# Shaping a nanobody against YbeY

The surface this nanobody covers on YbeY, a bacterial endoribonuclease, is a patch of β-strands and neighboring loops that mixes charged, aromatic and aliphatic side chains. No experiment measured binding here: the structures and outcomes all come from a model that predicts structure.

Target sequence: MPLKPLALSLQWGRFDAAAAQRSALPRHLIRRWIRHALTTDAEITVRIVGADEGRQLNRTYRNKDYATNVLTFVYSQAPLVTADLLLCAPVIEREAQQQGKHLQAHYAHMLVHGTLHAQGWDHEGSADADAMQARETQIMQALGFADPYARQPG

Starting nanobody: QVQLVESGGGLVQAGGSLRLSCAASGFTIDVWRMEWYRQAPGKEREGLALISADGHGTRYADSVKGRFTISRDNAKNTVYLQMNSLKPEDTAVYYCNVFRRLSIGLADSYWGQGTQVTVSA

Computed backbone of the complex, before any changes:
């Protein structure tokens, strides 16, 4: 099988919409989305949080006093990727609504994006950013989603 | 104070074997994944092997798979790297590492000072 092994720890923070978000984001889909972005074995913790915890973590670790959609903490890359991905549910939901995207598609994109960052893909120069976006689009389309960077009306 | 001290390096001819040791102090290794890395002059540090806390989960870089074996002895607070069929390209400083993930976004990583391995043709 070409997909790399993943040890996934999925954690849900406490927030009002957690149950509804959890039912829309079953563990097997989150696992599938991450695995399609892997080229190396990985141990990844995904924590999905509300706005208060997301703001607190972004303040603590990035010195920014607002919640952001995804925070990536990379601890190792080879021979095993070890990373934490923190996803802020209300931010991701709001972005999906504003961009006219299905919630699952936007979550999948955030997880693919964070997983590529964990493996060393990043913003080192504009050519690297273009290459990363092209790779994200390839993975998302292989998963059956639309191009996440396609222009949207409005 | 967390310390990792590597030993067992030296000069060896190609095809030979060495066993490296990593003695830990200031913490017990029994609940932590332990890792070996190496760095040759002018090159980036390369992850080689890791072993889970219970000793059953091991992974190896392709460059050393089948030749190197990581092991641990939690009672002695020590991790080992058995290196067989050594090649000149294995010449490097070898480092032991502990990675301690405490909670989401919070982790510690500690390195030893390294031990030199030189493999002659």
């Amino acid at each position: 099988m070409p997909l790399k092994p993943l040890a996934l720890s999925l954690q849900w923070g406490r927030f009002d919409a957690a149950a509804a978000q959890r039912s829309a984001l079953p563990r097997h889909l989150i696992r599938r989305w991450i695995r399609h972005a892997l080229t190396t074995d990985a141990e990844i913790t995904v924590r999905i949080v509300g706005a208060d915890e997301g703001r607190q973590l972004n303040r603590t670790y990035r010195n920014k006093d607002y919640a952001t959609n995804v925070l990536t903490f990379v601890y190792s890359q080879a021979p095993l990727v070890t990373a934490d991905l923190l996803l802020c549910a209300p931010v991701i939901e709001r972005e999906a609504q504003q961009q006219g995207k299905h919630l699952q598609a936007h979550y999948a994109h955030m997880l693919v994006h964070g997983t590529l960052h964990a493996q060393g893909w990043d913003h080192e120069g504009s050519a690297d950013a273009d290459a990363m976006q092209a790779r994200e689009t390839q993975i998302m389309q292989a998963l059956g989603f639309a191009d996440p960077y396609a222009r949207q009306p409005g | 104070q967390v310390q990792l001290v590597e030993s067992g390096g030296g000069l060896v001819q190609a095809g030979g074997s060495l066993r490296l040791s990593c003695a830990a102090s200031g913490f017990t290794i029994d609940v932590w994944r332990m890792e070996w890395y190496r760095q040759a002059p002018g090159k980036e540090r390369e992850g080689l092997a890791l072993i889970s806390a219970d000793g059953h989960g091991t992974r190896y870089a392709d460059s050393v798979k089948g030749r190197f074996t990581i092991s641990r002895d939690n009672a002695k607070n020590t991790v080992y790297l058995q290196m067989n069929s050594l090649k000149p390209e294995d010449t490097a400083v070898y480092y032991c590492n502990v990675f301690r993930r405490l909670s989401i976004g919070l982790a510690d990583s500690y390195w030893g000072q390294g031990t030199q391995v030189t493999v002659s043709a």

Residues are numbered sequentially along each chain, without an antibody scheme. At the start, binder R33 in CDR1 forms a salt bridge with target E43 and a hydrogen bond with T82. In CDR2, binder R59 pairs with target D41 and joins binder L50 against target L80. CDR3 lies across the target's T45, R47, Y75, T82 and D84.

Each trial makes its swaps in the working design, the best nanobody so far, and is compared with it.

## Trial 1: F99N

Binder F99, in CDR3, rests against target Y75 and T82. Swapping it for asparagine is predicted to weaken binding. The model finds no reliable pose, perhaps because a small amide cannot replace the ring's nonpolar surface.

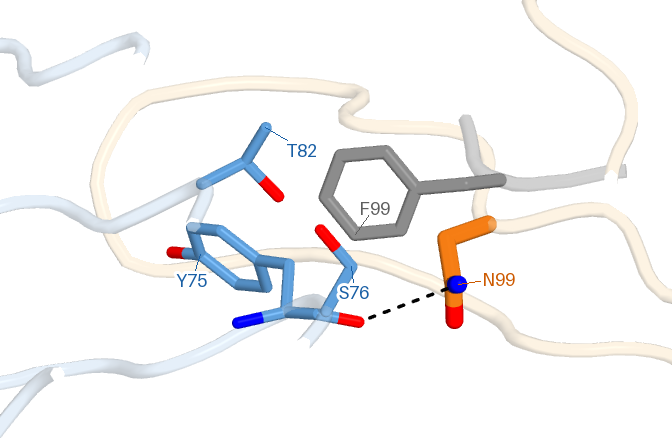
F99N beside target Y75, S76 and T82, with the old side chain gray, the new one orange and target residues blue. Throughout, dashed lines are the polar contacts of just the one model drawn; only those that persist from model to model count as bonds in the text.

## Trial 2: L50A and F99W

L50A shortens the side chain touching target L80, while F99W enlarges the ring against Y75 and T82. Together they are expected to hurt. The placement becomes uncertain, and either lost packing or added bulk could be responsible.

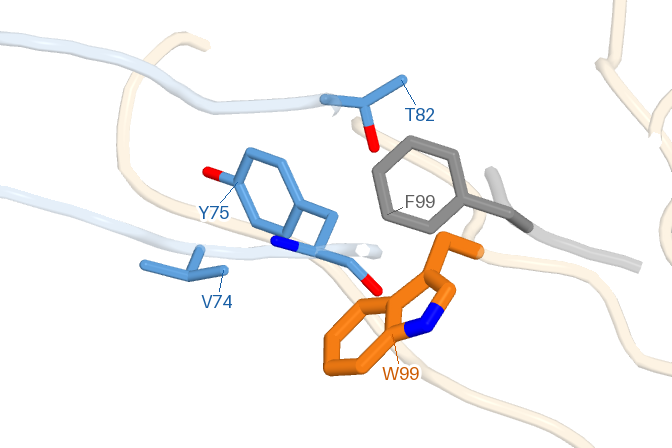
F99W with target V74, Y75 and T82.

## Trial 3: R101T

In CDR3, binder R101 lies against target T45 and D84 and forms a salt bridge with the latter. With threonine there, the nanobody is far less likely to bind, by the model. No dependable pose emerges. A short, neutral side chain presumably cannot stand in for the charge pair.

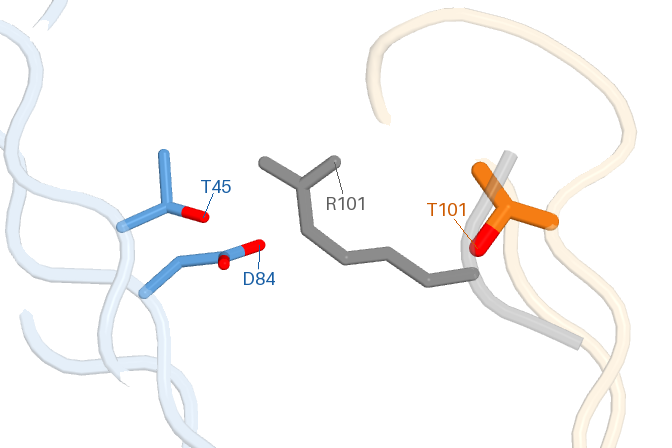
R101T laid onto the earlier design's pose, with target T45 and D84.

## Trial 4: I104F

Binder I104, also in CDR3, touches target R47 and D84. Phenylalanine is predicted to strengthen binding, and I104F enters the working design. The ring keeps those partners and adds target T45, F73, L85 and L86, although binder R101 loses its packing against T45 and D84. A broad, nonpolar ring probably covers these strands more fully than isoleucine does.

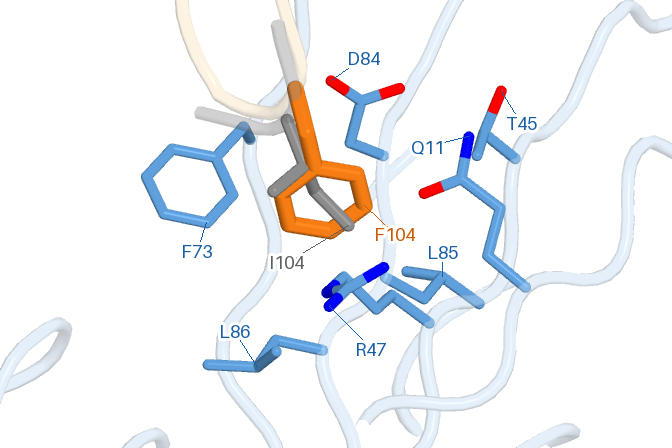
I104F among target Q11, T45, R47, F73, D84, L85 and L86.

## Trial 5: F99L and G105F

Leucine replaces the ring against target Y75 and T82, and phenylalanine replaces CDR3's G105, whose backbone hydrogen-bonds to target Y75 and D84. The pair is predicted to bind worse.

Binder L99 retains only Y75. F105 packs against target Y61, L71, F73, D84 and L86, with backbone bonds to Y61 and D84, but the backbone bonds from binder positions 105 and 106 to Y75 disappear. These losses may outweigh the new packing, though neither swap is isolated.

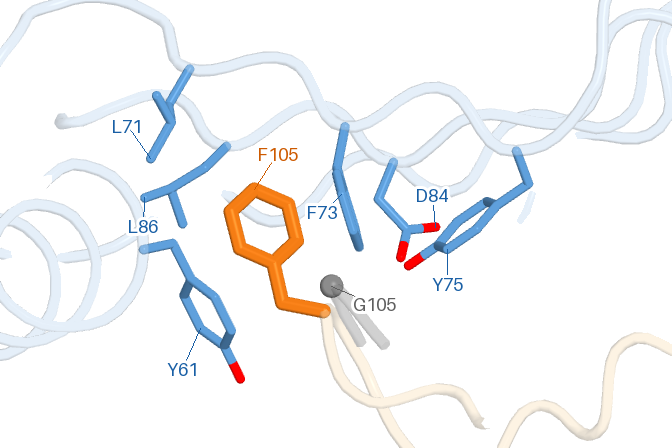
G105F with target Y61, L71, F73, Y75, D84 and L86.

## Trial 6: L48Q and A107F

Binder L48, in the framework, grazes target P79, and A107, in CDR3, sits against Y75. Changing them to glutamine and phenylalanine is expected to hurt badly. The model cannot settle on a pose. The ring may crowd Y75, or the polar glutamine may disturb the framework.

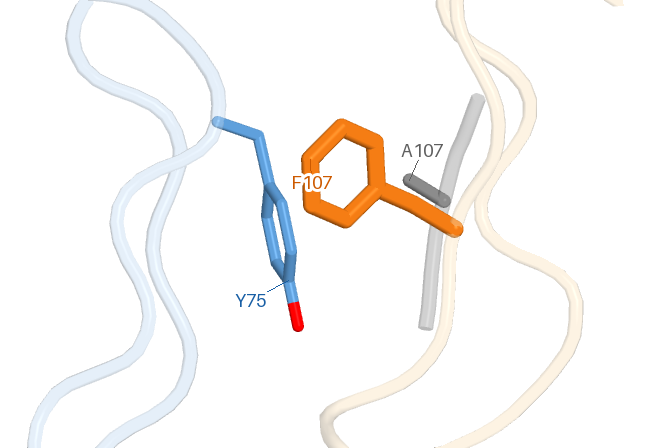
A107F next to target Y75.

## Trial 7: F104S and A107V

Serine replaces the ring spanning target T45, R47, F73 and D84 through L86, while valine replaces the alanine against Y75. Predicted binding is much weaker, and no trustworthy pose remains. Losing the ring is a plausible cause, but valine may contribute.

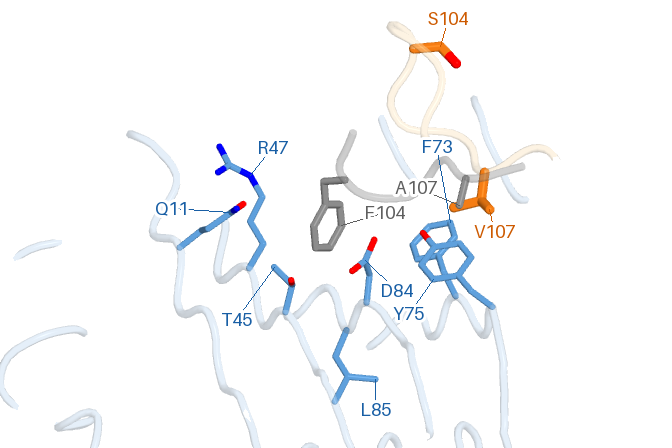
F104S and A107V laid onto the earlier design's pose, with target Q11, T45, R47, F73, Y75, D84 and L85.

## Trial 8: F104T

The same ring on the target's strands now becomes threonine, with no other swap. By the model, this nanobody is much less likely to bind. Its position is unresolved, which suggests that a small polar side chain leaves too much of the patch uncovered.

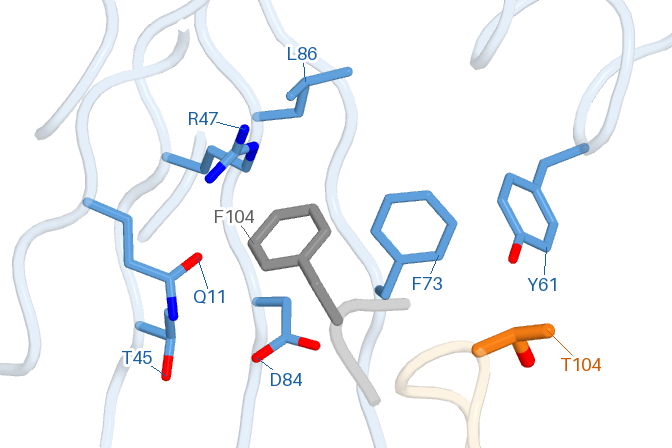
F104T laid onto the earlier design's pose, with target Q11, T45, R47, Y61, F73, D84 and L86.

## Trial 9: R101L

In the working design, binder R101 hydrogen-bonds to target T45, leans on Y75 and pairs with D84. Leucine is predicted to weaken binding sharply, leaving no convincing pose. Like threonine, it offers D84 no positive charge, and nonpolar bulk apparently does not compensate.

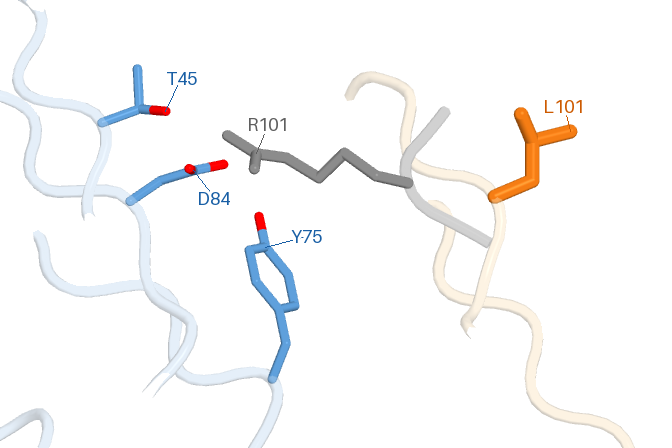
R101L laid onto the earlier design's pose, with target T45, Y75 and D84.

## Trial 10: R101K and L106I

Lysine replaces that arginine at target T45, Y75 and D84, and isoleucine replaces CDR3's L106, whose backbone bonds to Y75. The combination is expected to help, and both swaps carry forward.

Binder K101 keeps the Y75 packing and D84 salt bridge without the T45 bond, while I106 only brushes target Y61 and Y75. Retaining the charge probably makes lysine acceptable, but these contacts do not explain the gain.

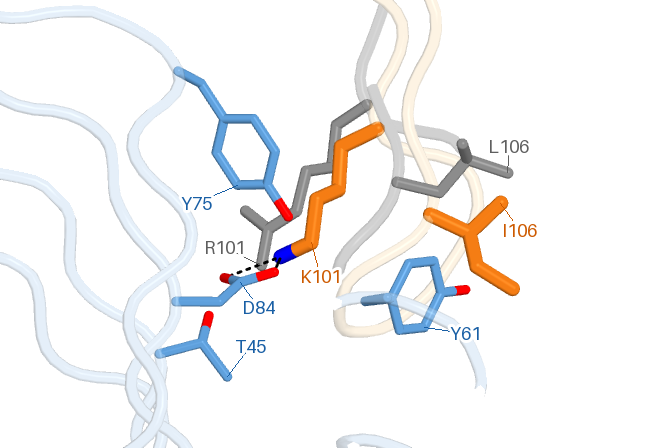
R101K and L106I with target T45, Y61, Y75 and D84.

## Trial 11: G105V and D108I

Binder G105 bonds to target Y75 and D84 through its backbone, whereas D108, further along CDR3, has no lasting target contact. With valine and isoleucine in their places, the design is predicted to bind better. Both join the working design.

V105 packs against target Y61 and F73 and keeps the backbone bond to D84, though not to Y75. I108 still has no stable partner, and binder L50 loses a contact with target P79. Valine may suit this aromatic surface, but removing the charge at 108 could also matter.

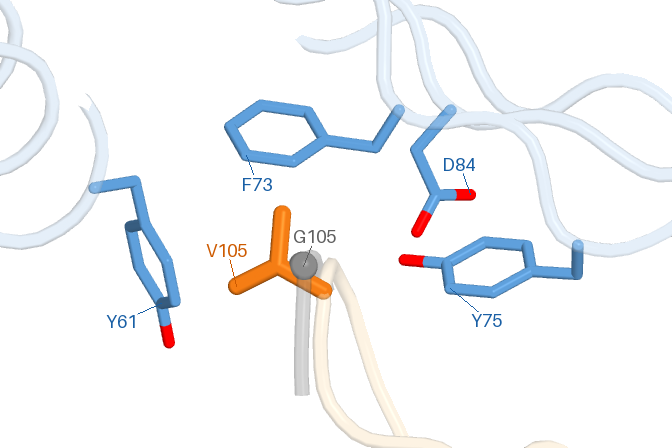
G105V with target Y61, F73, Y75 and D84.

## Trial 12: F99I and F104Q

Isoleucine replaces the ring against target Y75 and T82, and glutamine the ring now touching T45, R47 and D84 through L86. The model makes binding far less likely and yields no reliable pose. Losing both aromatic surfaces probably costs too much packing, though their shares are unknown.

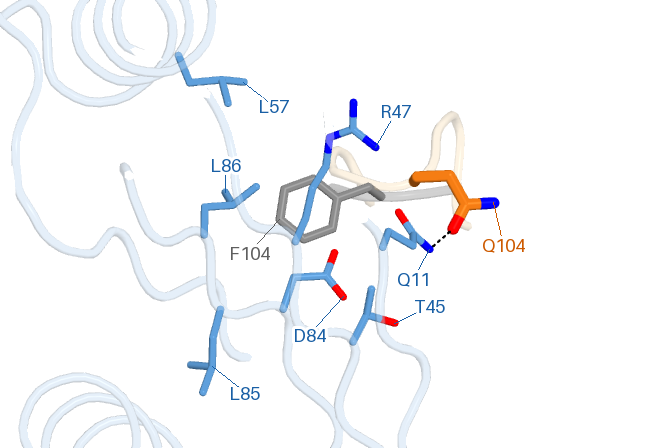
F104Q among target Q11, T45, R47, L57, D84, L85 and L86.

## Trial 13: G47S and F99S

Binder G47, in the framework, lightly touches target A78 and P79, while F99 meets Y75 and T82. Serine at both positions is expected to hurt greatly. The pose is uncertain, as with asparagine at 99, although the framework swap may add to the damage.

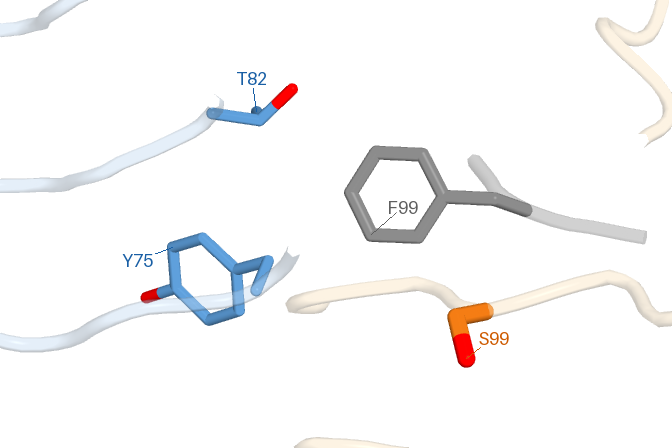
F99S laid onto the earlier design's pose, with target Y75 and T82.

## Trial 14: L50G and F99V

Glycine removes the side chain against target L80, and valine shrinks the one against Y75 and T82. These swaps are predicted to weaken binding.

Binder G50 has no steady contact, and V99 keeps only Y75. Binder R33 gives up its bonds to target E43 and T82 and packs against L80, while binder Y37 gains packing and a hydrogen bond to the backbone of target Q77. The interface seems to rearrange around the smaller residues without recovering what it loses.

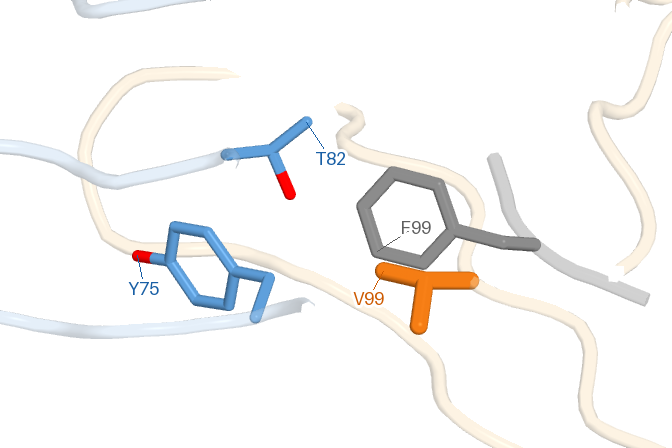
F99V with target Y75 and T82.

## Trial 15: F99L and F104Y

Leucine goes in opposite target Y75 and T82, and tyrosine adds a hydroxyl to the ring on T45, R47 and D84 through L86. The variant is predicted to bind far worse and cannot be placed with confidence. The hydroxyl may fit poorly, but leucine at 99 also appears in an earlier setback, so the cause stays open.

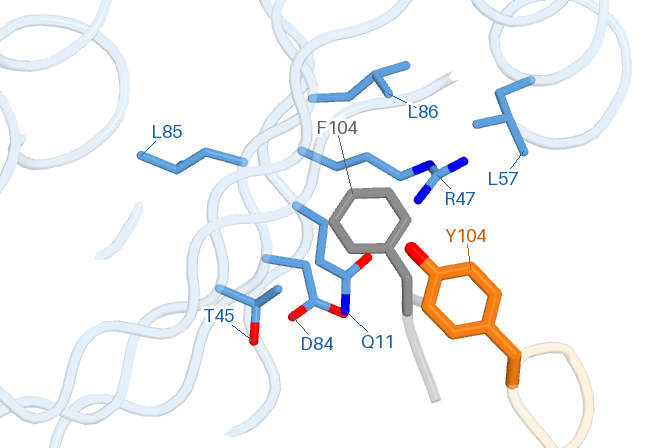
F104Y laid onto the earlier design's pose, with target Q11, T45, R47, L57, D84, L85 and L86.

## Trial 16: L50W and F99A

Tryptophan replaces the leucine on target L80, and alanine the ring on Y75 and T82. A large drop in predicted binding follows, with no settled pose. Crowding at 50, a gap at 99, or both could account for it.

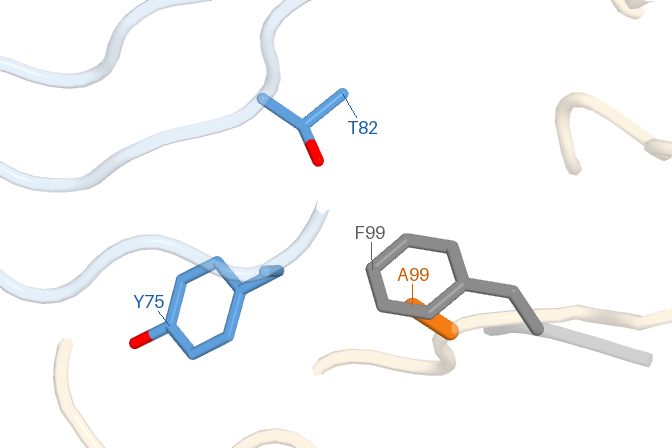
F99A with target Y75 and T82.

## What this target wants

The best design comes from trial 11 and carries R101K, I104F, G105V, L106I and D108I. It is predicted to bind far better than the start, with a confidently modelled interface.

Final nanobody: QVQLVESGGGLVQAGGSLRLSCAASGFTIDVWRMEWYRQAPGKEREGLALISADGHGTRYADSVKGRFTISRDNAKNTVYLQMNSLKPEDTAVYYCNVFRKLSFVIAISYWGQGTQVTVSA

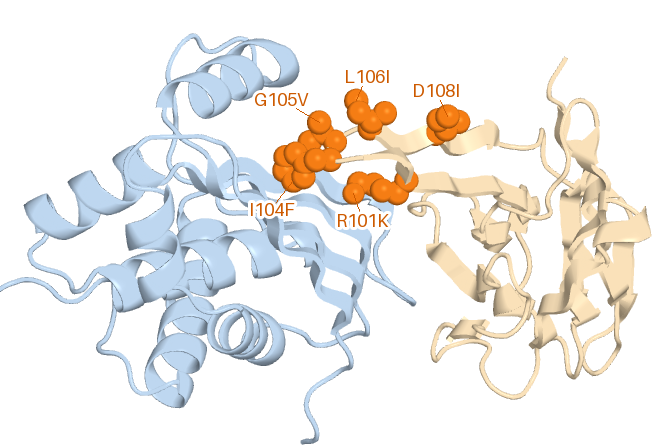
The final complex, with the target pale blue, the binder pale orange and side chains that differ from the start as orange spheres.

The predictions favor a CDR3 with phenylalanine at 104 covering target T45, R47 and D84 through L86, a long positive side chain at 101 pairing with D84, and phenylalanine at 99 against Y75 and T82. Valine at 105 appears to suit target Y61 and F73, though it, I106 and I108 arrive only in paired swaps.

The favored design also keeps binder A107 on target Y75, L50 on L80, and the salt bridges from R33 to E43 and R59 to D41. The substitutions at 50 and 107 all accompany other swaps, so the case for keeping those residues is tentative, and R33 and R59 are never varied.

The model argues most clearly against neutral residues at 101, small polar ones at 104, and giving up the phenylalanine at 99.